Q: The target is large ribosomal subunit protein uL29 from Nitrososphaerota: MVREVRELREKSVDELRAELDTARIELRNLIIKLSMAGQGENTASIRNLKRRIARISTILKEKELEKK

The starting nanobody, numbered sequentially, is: QVQLVESGGGLVRTGGSLRLSCAASGSDSSLTFAKWYRQAPGLQREWIATIVSDENAKYASSVEGRFTGSRENEETVYLYLNNLEPEDTAVYYCEVLIEATLELYWGQGTQVTVSS

Backbone model:
């Protein structure tokens, strides 16, 4: 976790936006897949993706404020 | 804020038909999909359908061939209930995934009652 945040902070705003878009697509596809399978959802996988999206979003917001 | 409204329930005789509606409103209320559930008195809530589009839907075996989902537009999904039986009597709920937030929302339910 500390290593992941450090790696994200080293990325540009453009790289972070691209990763955010990818992570949202992955989350959407996972939710649809689980909903169509007729089985209980894997809440750990959804929770982990939501956490990753939140981390990227926070770091992106911080970098945008630094440009002032 | 997204608001979700279910409607179309009622009292019908055996063999009758109803159309249920699941509609989202508010800013950024486009649906990715809708799921339909039902809960009869004293029973557990039962999944009955997942509707992504007219061509991409899955149904529980208990309703397949009798119930059909369709997508009216970005915010509204219908569930057509045909050849209704007394065992279909339940409160019908929709759960939707909102595209903008990727969050799931539930409606309050609509009662379907099928008499013999």
């Amino acid at each position: 976790m500390v290593r992941e945040v450090r790696e994200l902070r080293e990325k540009s705003v453009d790289e972070l936006r691209a990763e955010l878009d990818t992570a949202r697509i992955e989350l959407r596809n996972l939710i649809i897949k689980l909903s169509m399978a007729g089985q209980g959802e894997n809440t750990a996988s959804i929770r982990n993706l939501k956490r990753r999206i939140a981390r990227i979003s926070t770091i992106l917001k911080e970098k945008e404020l630094e440009k002032k | 804020q997204v608001q979700l409204v279910e409607s179309g329930g009622g009292l019908v005789r055996t063999g009758g038909s109803l159309r249920l509606s699941c509609a989202a409103s508010g800013s950024d209320s486009s649906l990715t999909f809708a799921k339909w559930y039902r809960q009869a008195p004293g029973l557990q809530r039962e999944w009955i359908a997942t509707i992504v589009s007219d061509e991409n839907a899955k149904y529980a075996s208990s309703v397949e061939g009798r119930f059909t989902g369709s997508r009216e537009n970005e915010e509204t999904v219908y569930l057509y209930l045909n050849n209704l039986e007394p065992e279909d009597t339940a409160v019908y709920y929709c759960e939707v995934l909102i595209e903008a937030t990727l969050e799931l929302y539930w409606g309050q339910g609509t009662q379907v009652t099928v008499s013999s």

A: Every structure and effect here comes from prediction, with no binding measured.

Q: Is Glu99→Val predicted to strengthen or weaken the complex?

A: Weakens it greatly. In the parent, Glu99 of CDR3 lies against the target's Arg28 and forms a salt bridge with it, while its backbone hydrogen-bonds to the target's Arg24. The mutant has no reliable docked structure. Valine is short and uncharged, so losing the salt bridge is a likely cause.

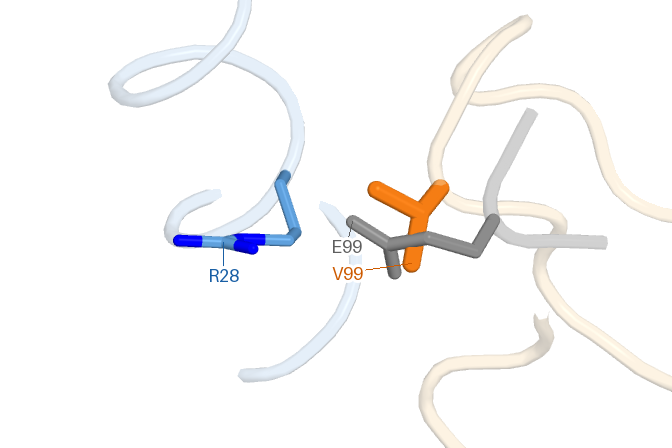
Glu99→Val beside the target's Arg28, with the old side chain gray, the new one orange and target residues blue. Only one of the repeated predictions is pictured each time, with dashes for its possible hydrogen bonds; the text goes by what most predictions agree on, which may be fewer bonds.

Q: Is the Thr50→Tyr mutant expected to hold on as well as the parent?

A: No, less well. Thr50 in CDR2 hydrogen-bonds to the backbone of the target's Ser35 and rests against Ser35 and Met36. With tyrosine, the placement becomes uncertain; its ring may be too bulky for this close approach.

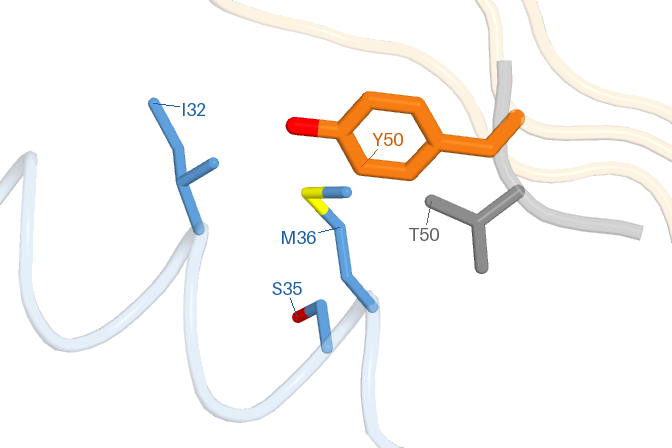
Thr50→Tyr with the target's Ile32, Ser35 and Met36.

Q: Does Glu99→His weaken or strengthen predicted binding?

A: Weakens it, and no dependable pose emerges. Histidine is polar but, like valine, lacks the negative charge that pairs with the target's Arg28.

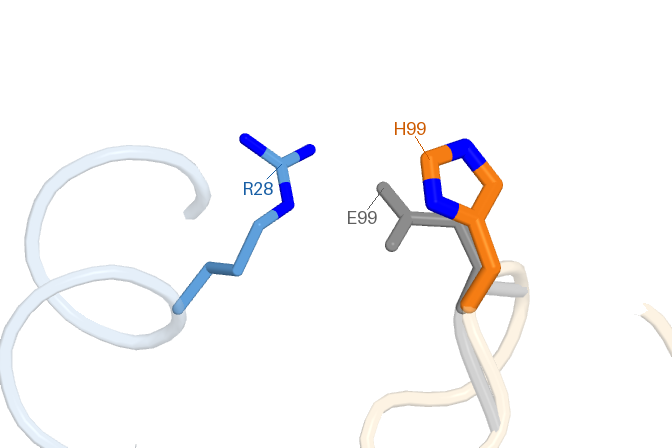
Glu99→His, overlaid on the parent's pose, near the target's Arg28.

Q: How does Thr32→Val look for modelled binding?

A: Promising: it improves, and this mutant becomes the parent. Both side chains at this CDR1 position touch the target's Arg28 and Ile32. Replacing a hydroxyl with a methyl preserves the shape and probably better suits the nonpolar surface of isoleucine and the arginine's carbon chain.

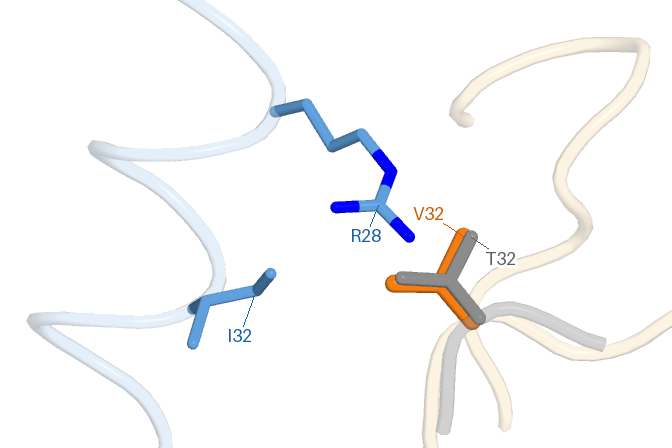
Thr32→Val with the target's Arg28 and Ile32.

Q: Rate Leu102→Met in the predictions: helps, hurts or neutral?

A: Hurts badly. Leu102 in CDR3 nestles against the target's helical residues Arg24, Leu27 and Arg28, whereas the mutant cannot be placed with confidence. Methionine is also hydrophobic, so leucine's compact, branched shape seems to matter.

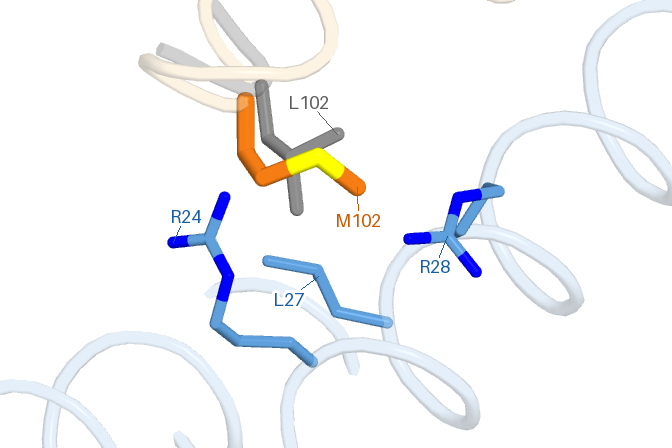
Leu102→Met with the target's Arg24, Leu27 and Arg28.

Q: Does Phe33→Trp/Ala100→Asp/Leu102→Asp strengthen or weaken the computed complex?

A: Weakens it severely, leaving no trustworthy pose. Phe33 in CDR1 covers the target's Ile31, Ile32 and Ser35, while Ala100 in CDR3 only grazes its Arg24. Extra bulk at 33 or a charge replacing Leu102's packing could be responsible, but the three effects cannot be separated.

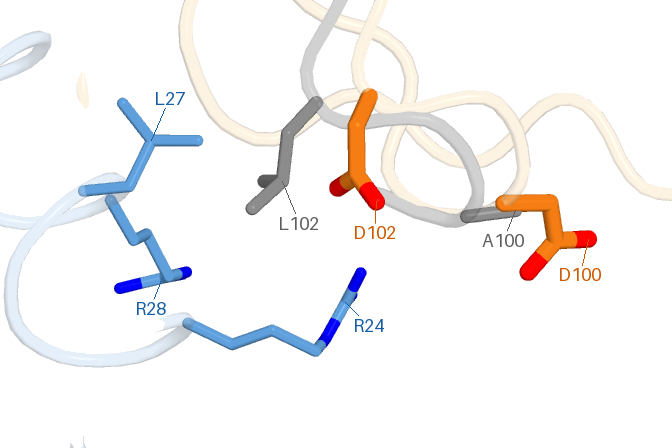
Leu102→Asp and Ala100→Asp, overlaid on the parent's pose, with the target's Arg24, Leu27 and Arg28.

Q: Should the Val32→Leu mutant still grip the target as well?

A: No, its predicted hold is far poorer. Valine fits against the target's Arg28 and Ile32, but leucine yields no convincing arrangement. The spot appears to suit a small side chain branched near the backbone, as threonine and valine both are.

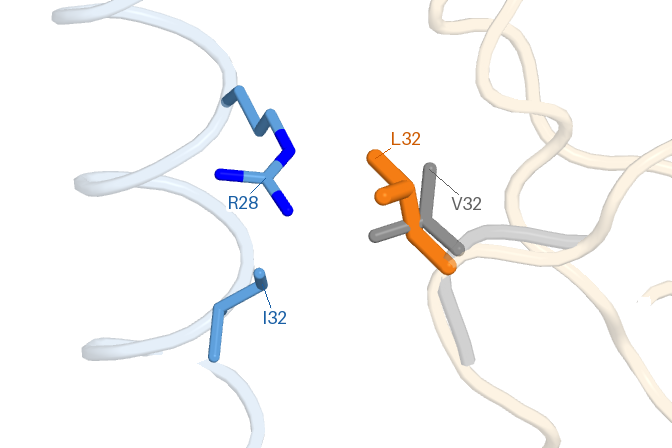
Val32→Leu with the target's Arg28 and Ile32.

Q: Is Phe33→Leu expected to weaken or strengthen binding?

A: Strengthens it, so Leu33 joins Val32 in the parent. Leucine retains contact with the target's Ile32 and Ser35 but gives up Ile31. The contacts alone don't explain the gain; perhaps a smaller hydrophobic group sits more comfortably against the helix.

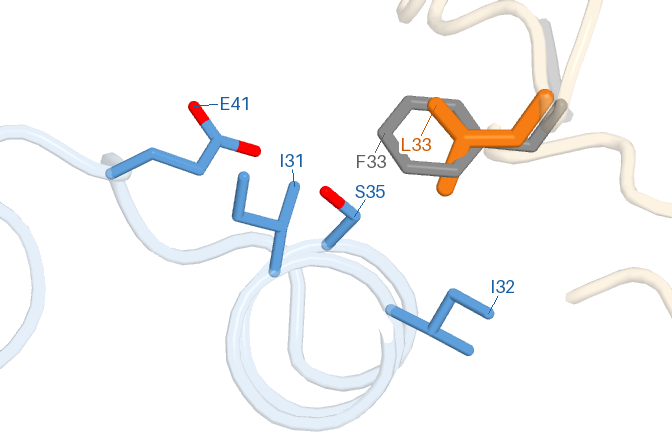
Phe33→Leu with the target's Ile31, Ile32, Ser35 and Glu41.

Q: What is the binding outlook for Leu102→Arg/Glu103→Asp/Leu104→Phe in CDR3?

A: Very poor: predicted binding deteriorates sharply, with no credible pose. In the parent, Glu103 forms a salt bridge with the target's Lys50, and Leu104 leans on its Glu41. Arg102 would bring positive charge between the target's Arg24 and Arg28, a plausible problem, though the other substitutions may contribute.

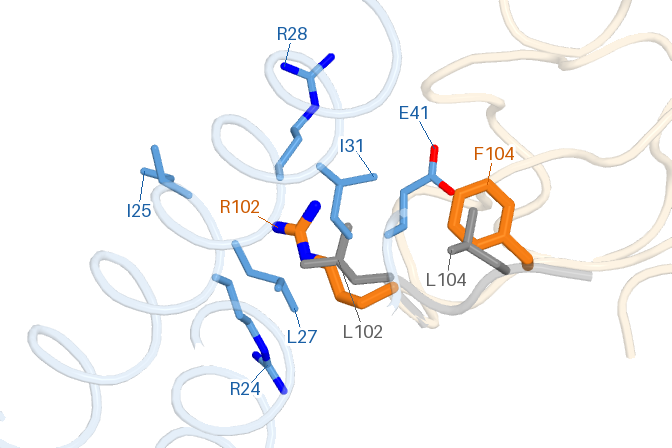
Leu102→Arg and Leu104→Phe with the target's Arg24, Leu27, Arg28, Ile31 and Glu41.

Q: Does Leu104→Asn help, hurt or do nothing in the model?

A: Hurts. Asparagine trades packing on the target's loop residue Glu41 for a hydrogen bond to it. Elsewhere, the binder's Leu33 leaves the target's Ser35, and the binder's Lys35 loses a hydrogen bond to the target's Gln39 backbone. An unfavorable approach of the binder's Glu95 to Glu41 also disappears, but in this parent the losses apparently outweigh the gains.

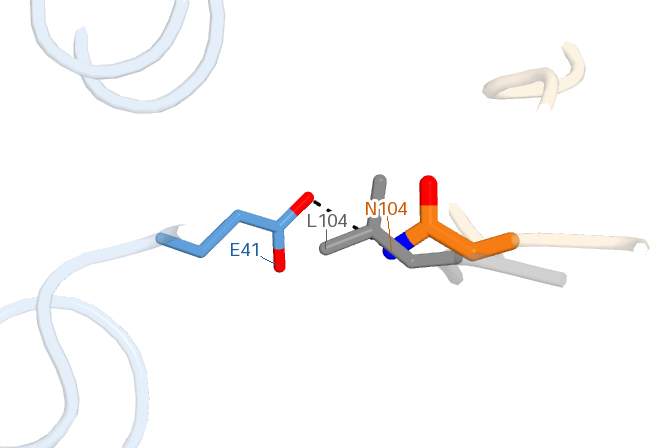
Leu104→Asn beside the target's Glu41.

Q: Would Leu102→Phe strengthen or weaken the predicted complex?

A: Weakens it. The ring keeps leucine's partners and also reaches the target's Ile31, while the binder's Val52 settles against the target's Ile32. However, the binder's Leu33 and Lys35 both leave the target's Ser35, and Lys35 loses its bond to Gln39. The larger ring may shift the binder, sacrificing fit elsewhere.

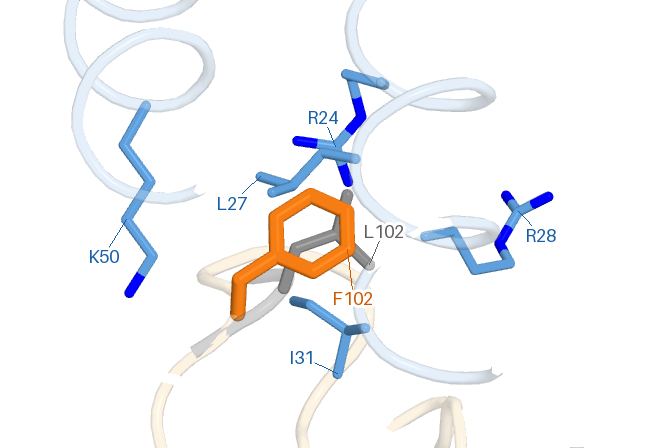
Leu102→Phe with the target's Arg24, Leu27, Arg28, Ile31 and Lys50.

Q: Does the Leu97→Ile/Glu99→Asp/Leu102→Ser mutant hold on as well in the prediction?

A: No, much less well. Ile97 in CDR3 keeps the target's Ile31 and adds Glu41. Asp99 preserves the salt bridge with the target's Arg28 but loses the packing there and the hydrogen bond to Arg24. Ser102 merely brushes the target's Leu27, Ile31 and Lys50.

The binder's Val52 gains packing, but its Leu33 and Lys35 suffer the same losses as with Phe102. Shorter side chains at 99 and 102 probably leave the helix poorly covered, though neither is isolated here.

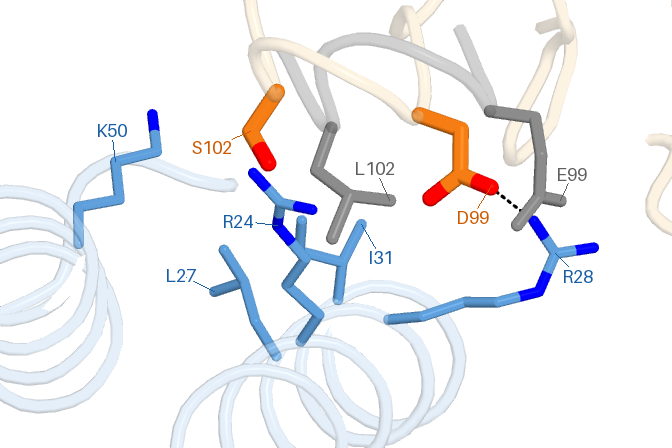
Leu102→Ser and Glu99→Asp with the target's Arg24, Leu27, Arg28, Ile31 and Lys50.

Q: Does Lys58→Phe weaken or strengthen computed binding?

A: Weakens it drastically. Lys58 in CDR2 lies along the target's Met36, and the mutant finds no well-defined pose. Aromatic rings often pair well with methionine, but this one may be too broad and rigid for the space.

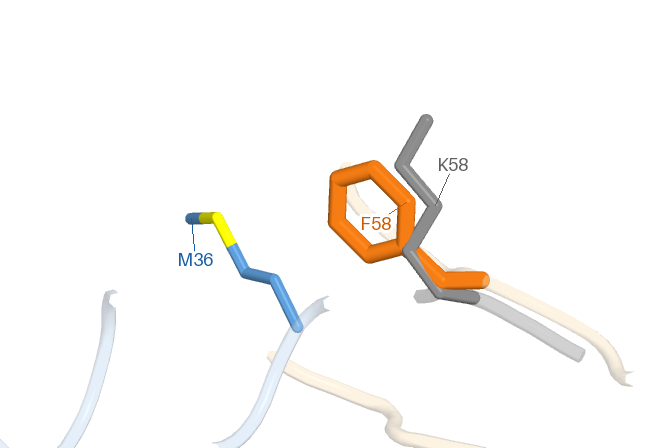
Lys58→Phe beside the target's Met36.

Q: How does Asp28→Gly look in the binding prediction?

A: Unremarkable, with binding about unchanged, so the parent keeps Asp28. Neither residue at this CDR1 position makes a lasting contact with the target, which probably explains the indifference.

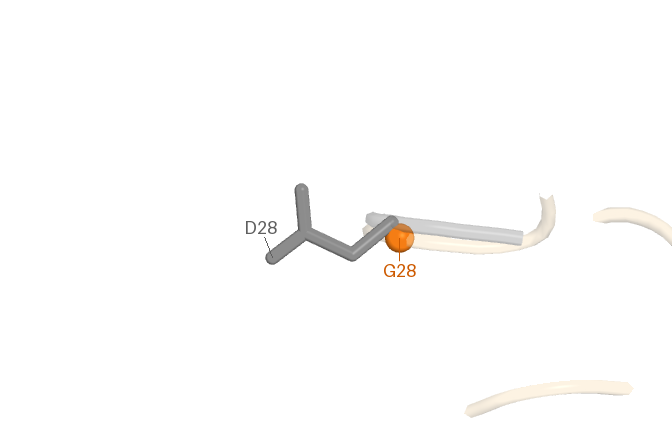
Asp28→Gly, with no target residue near enough to draw.

Q: Rate the expected effect of Thr50→His/Val52→Leu/Leu104→Tyr: helpful, harmful or neutral?

A: Harmful. His50 keeps threonine's contacts and adds another hydrogen bond to the target's Ser35. Leu52 in CDR2 presses on the target's Ile32 and Met36, which valine only skims. Tyr104 hydrogen-bonds to the target's Glu41 and reaches Ile31.

Yet the binder's Leu33 and Lys35 again part from the target's Ser35, and the bond to Gln39 goes. Together, the larger side chains may prop the surfaces apart.

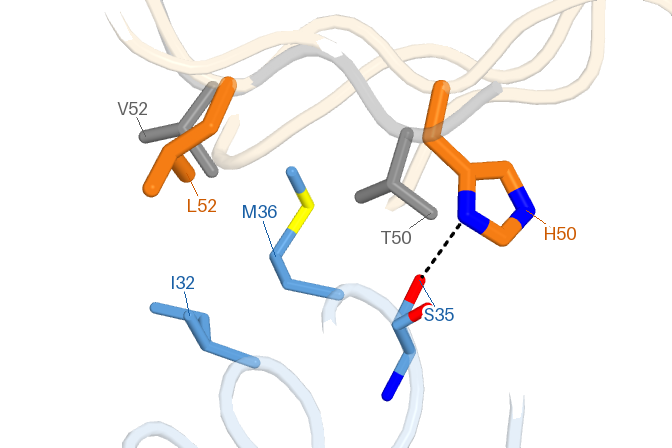
Thr50→His and Val52→Leu with the target's Ile32, Ser35 and Met36.

Q: Is Val52→Glu/Asn56→Asp/Ala100→Pro predicted to strengthen or weaken the complex?

A: Weakens it greatly, and the docking becomes unreliable. All three original residues touch the target lightly: Val52 at Ile32 and Met36, Asn56 at Met36, and Ala100 at Arg24. Acids beside a hydrophobic patch could be costly, as could proline constraining CDR3, but the blame cannot be assigned.

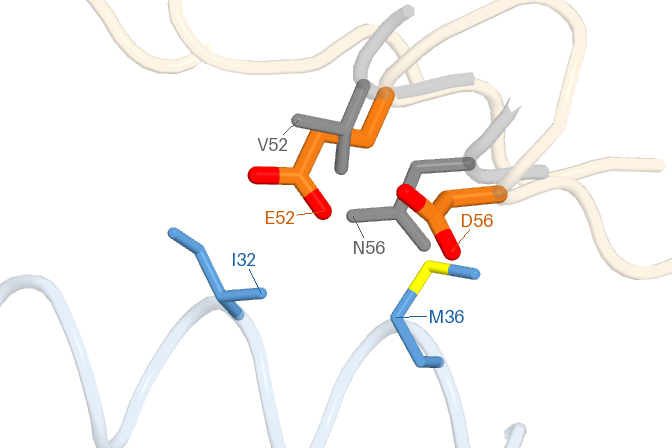
Val52→Glu and Asn56→Asp with the target's Ile32 and Met36.

Q: Is the Ala57→Gln/Lys58→Ser/Leu104→Asn mutant expected to hold on as well as the parent?

A: Yes, and even better, so all three are kept. Ser58 still touches the target's Met36 and adds a hydrogen bond to its backbone, while Gln57, like alanine, hardly meets it. The binder's Val52 and Asn56 now close onto Met36 too.

Asn104 hydrogen-bonds to the target's Glu41, and the binder's Glu95 no longer crowds that acid. The binder's Lys35 and Glu103 lose their links to the target's Gln39 and Lys50, respectively. Since Asn104 alone is unfavorable, the CDR2 pair probably drives the gain, by itself or in concert with Asn104.

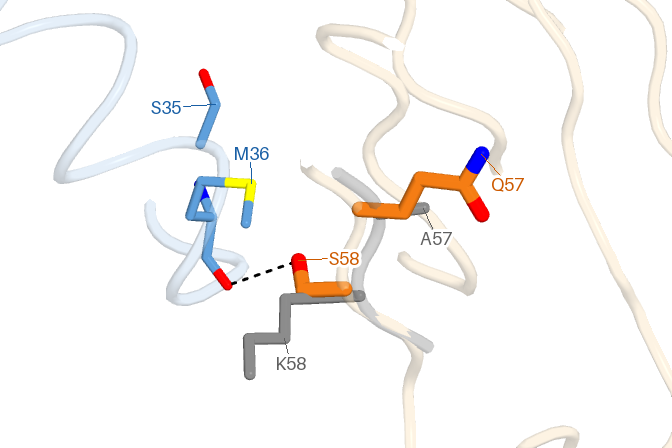
Lys58→Ser and Ala57→Gln with the target's Ser35 and Met36.

Q: Which design is best overall?

A: That last mutant, which carries Thr32→Val/Phe33→Leu/Ala57→Gln/Lys58→Ser/Leu104→Asn. Its predicted binding is far better than the starting design's, with moderate confidence in the interface. Its sequence is: QVQLVESGGGLVRTGGSLRLSCAASGSDSSLVLAKWYRQAPGLQREWIATIVSDENQSYASSVEGRFTGSRENEETVYLYLNNLEPEDTAVYYCEVLIEATLENYWGQGTQVTVSS

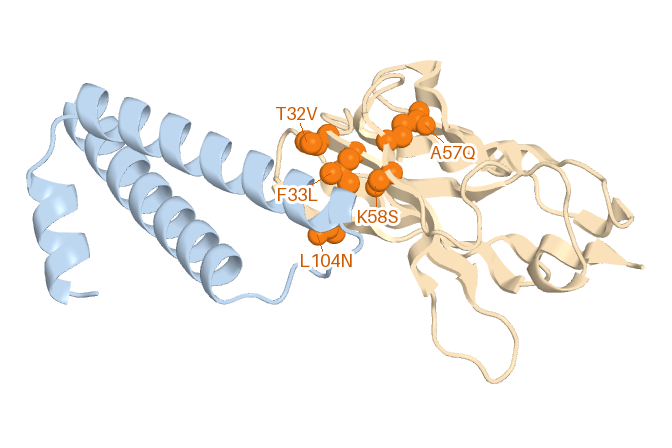
The final complex, with the target pale blue, the binder pale orange and side chains that differ from the start as orange spheres.

Q: What does this target want from a binder?

A: The predictions favor a close fit along its helix from Arg24 to Met36. In CDR3, that means glutamate at 99 to pair with the target's Arg28, leucine at 102 against Arg24, Leu27 and Arg28, and Leu97 covering Ile31. In CDR1, they favor modest hydrophobic side chains, Val32 and Leu33, around the target's Ile32.

In CDR2, small hydroxyl-bearing Thr50 and Ser58 bond to the target's backbone at Ser35 and Met36, with Val52 and Asn56 flanking the methionine. On the target's loop, the binder's Trp47 meets Gly38, and its Lys35 and Asn104 engage Glu41, though Asn104 is favored only alongside the CDR2 changes.

The predictions argue against removing the charge at binder position 99, replacing Leu102, lengthening Val32, or putting bulky rings at 50 or 58. Extra local contacts tend not to pay when the binder's Leu33 loses touch with the target's Ser35.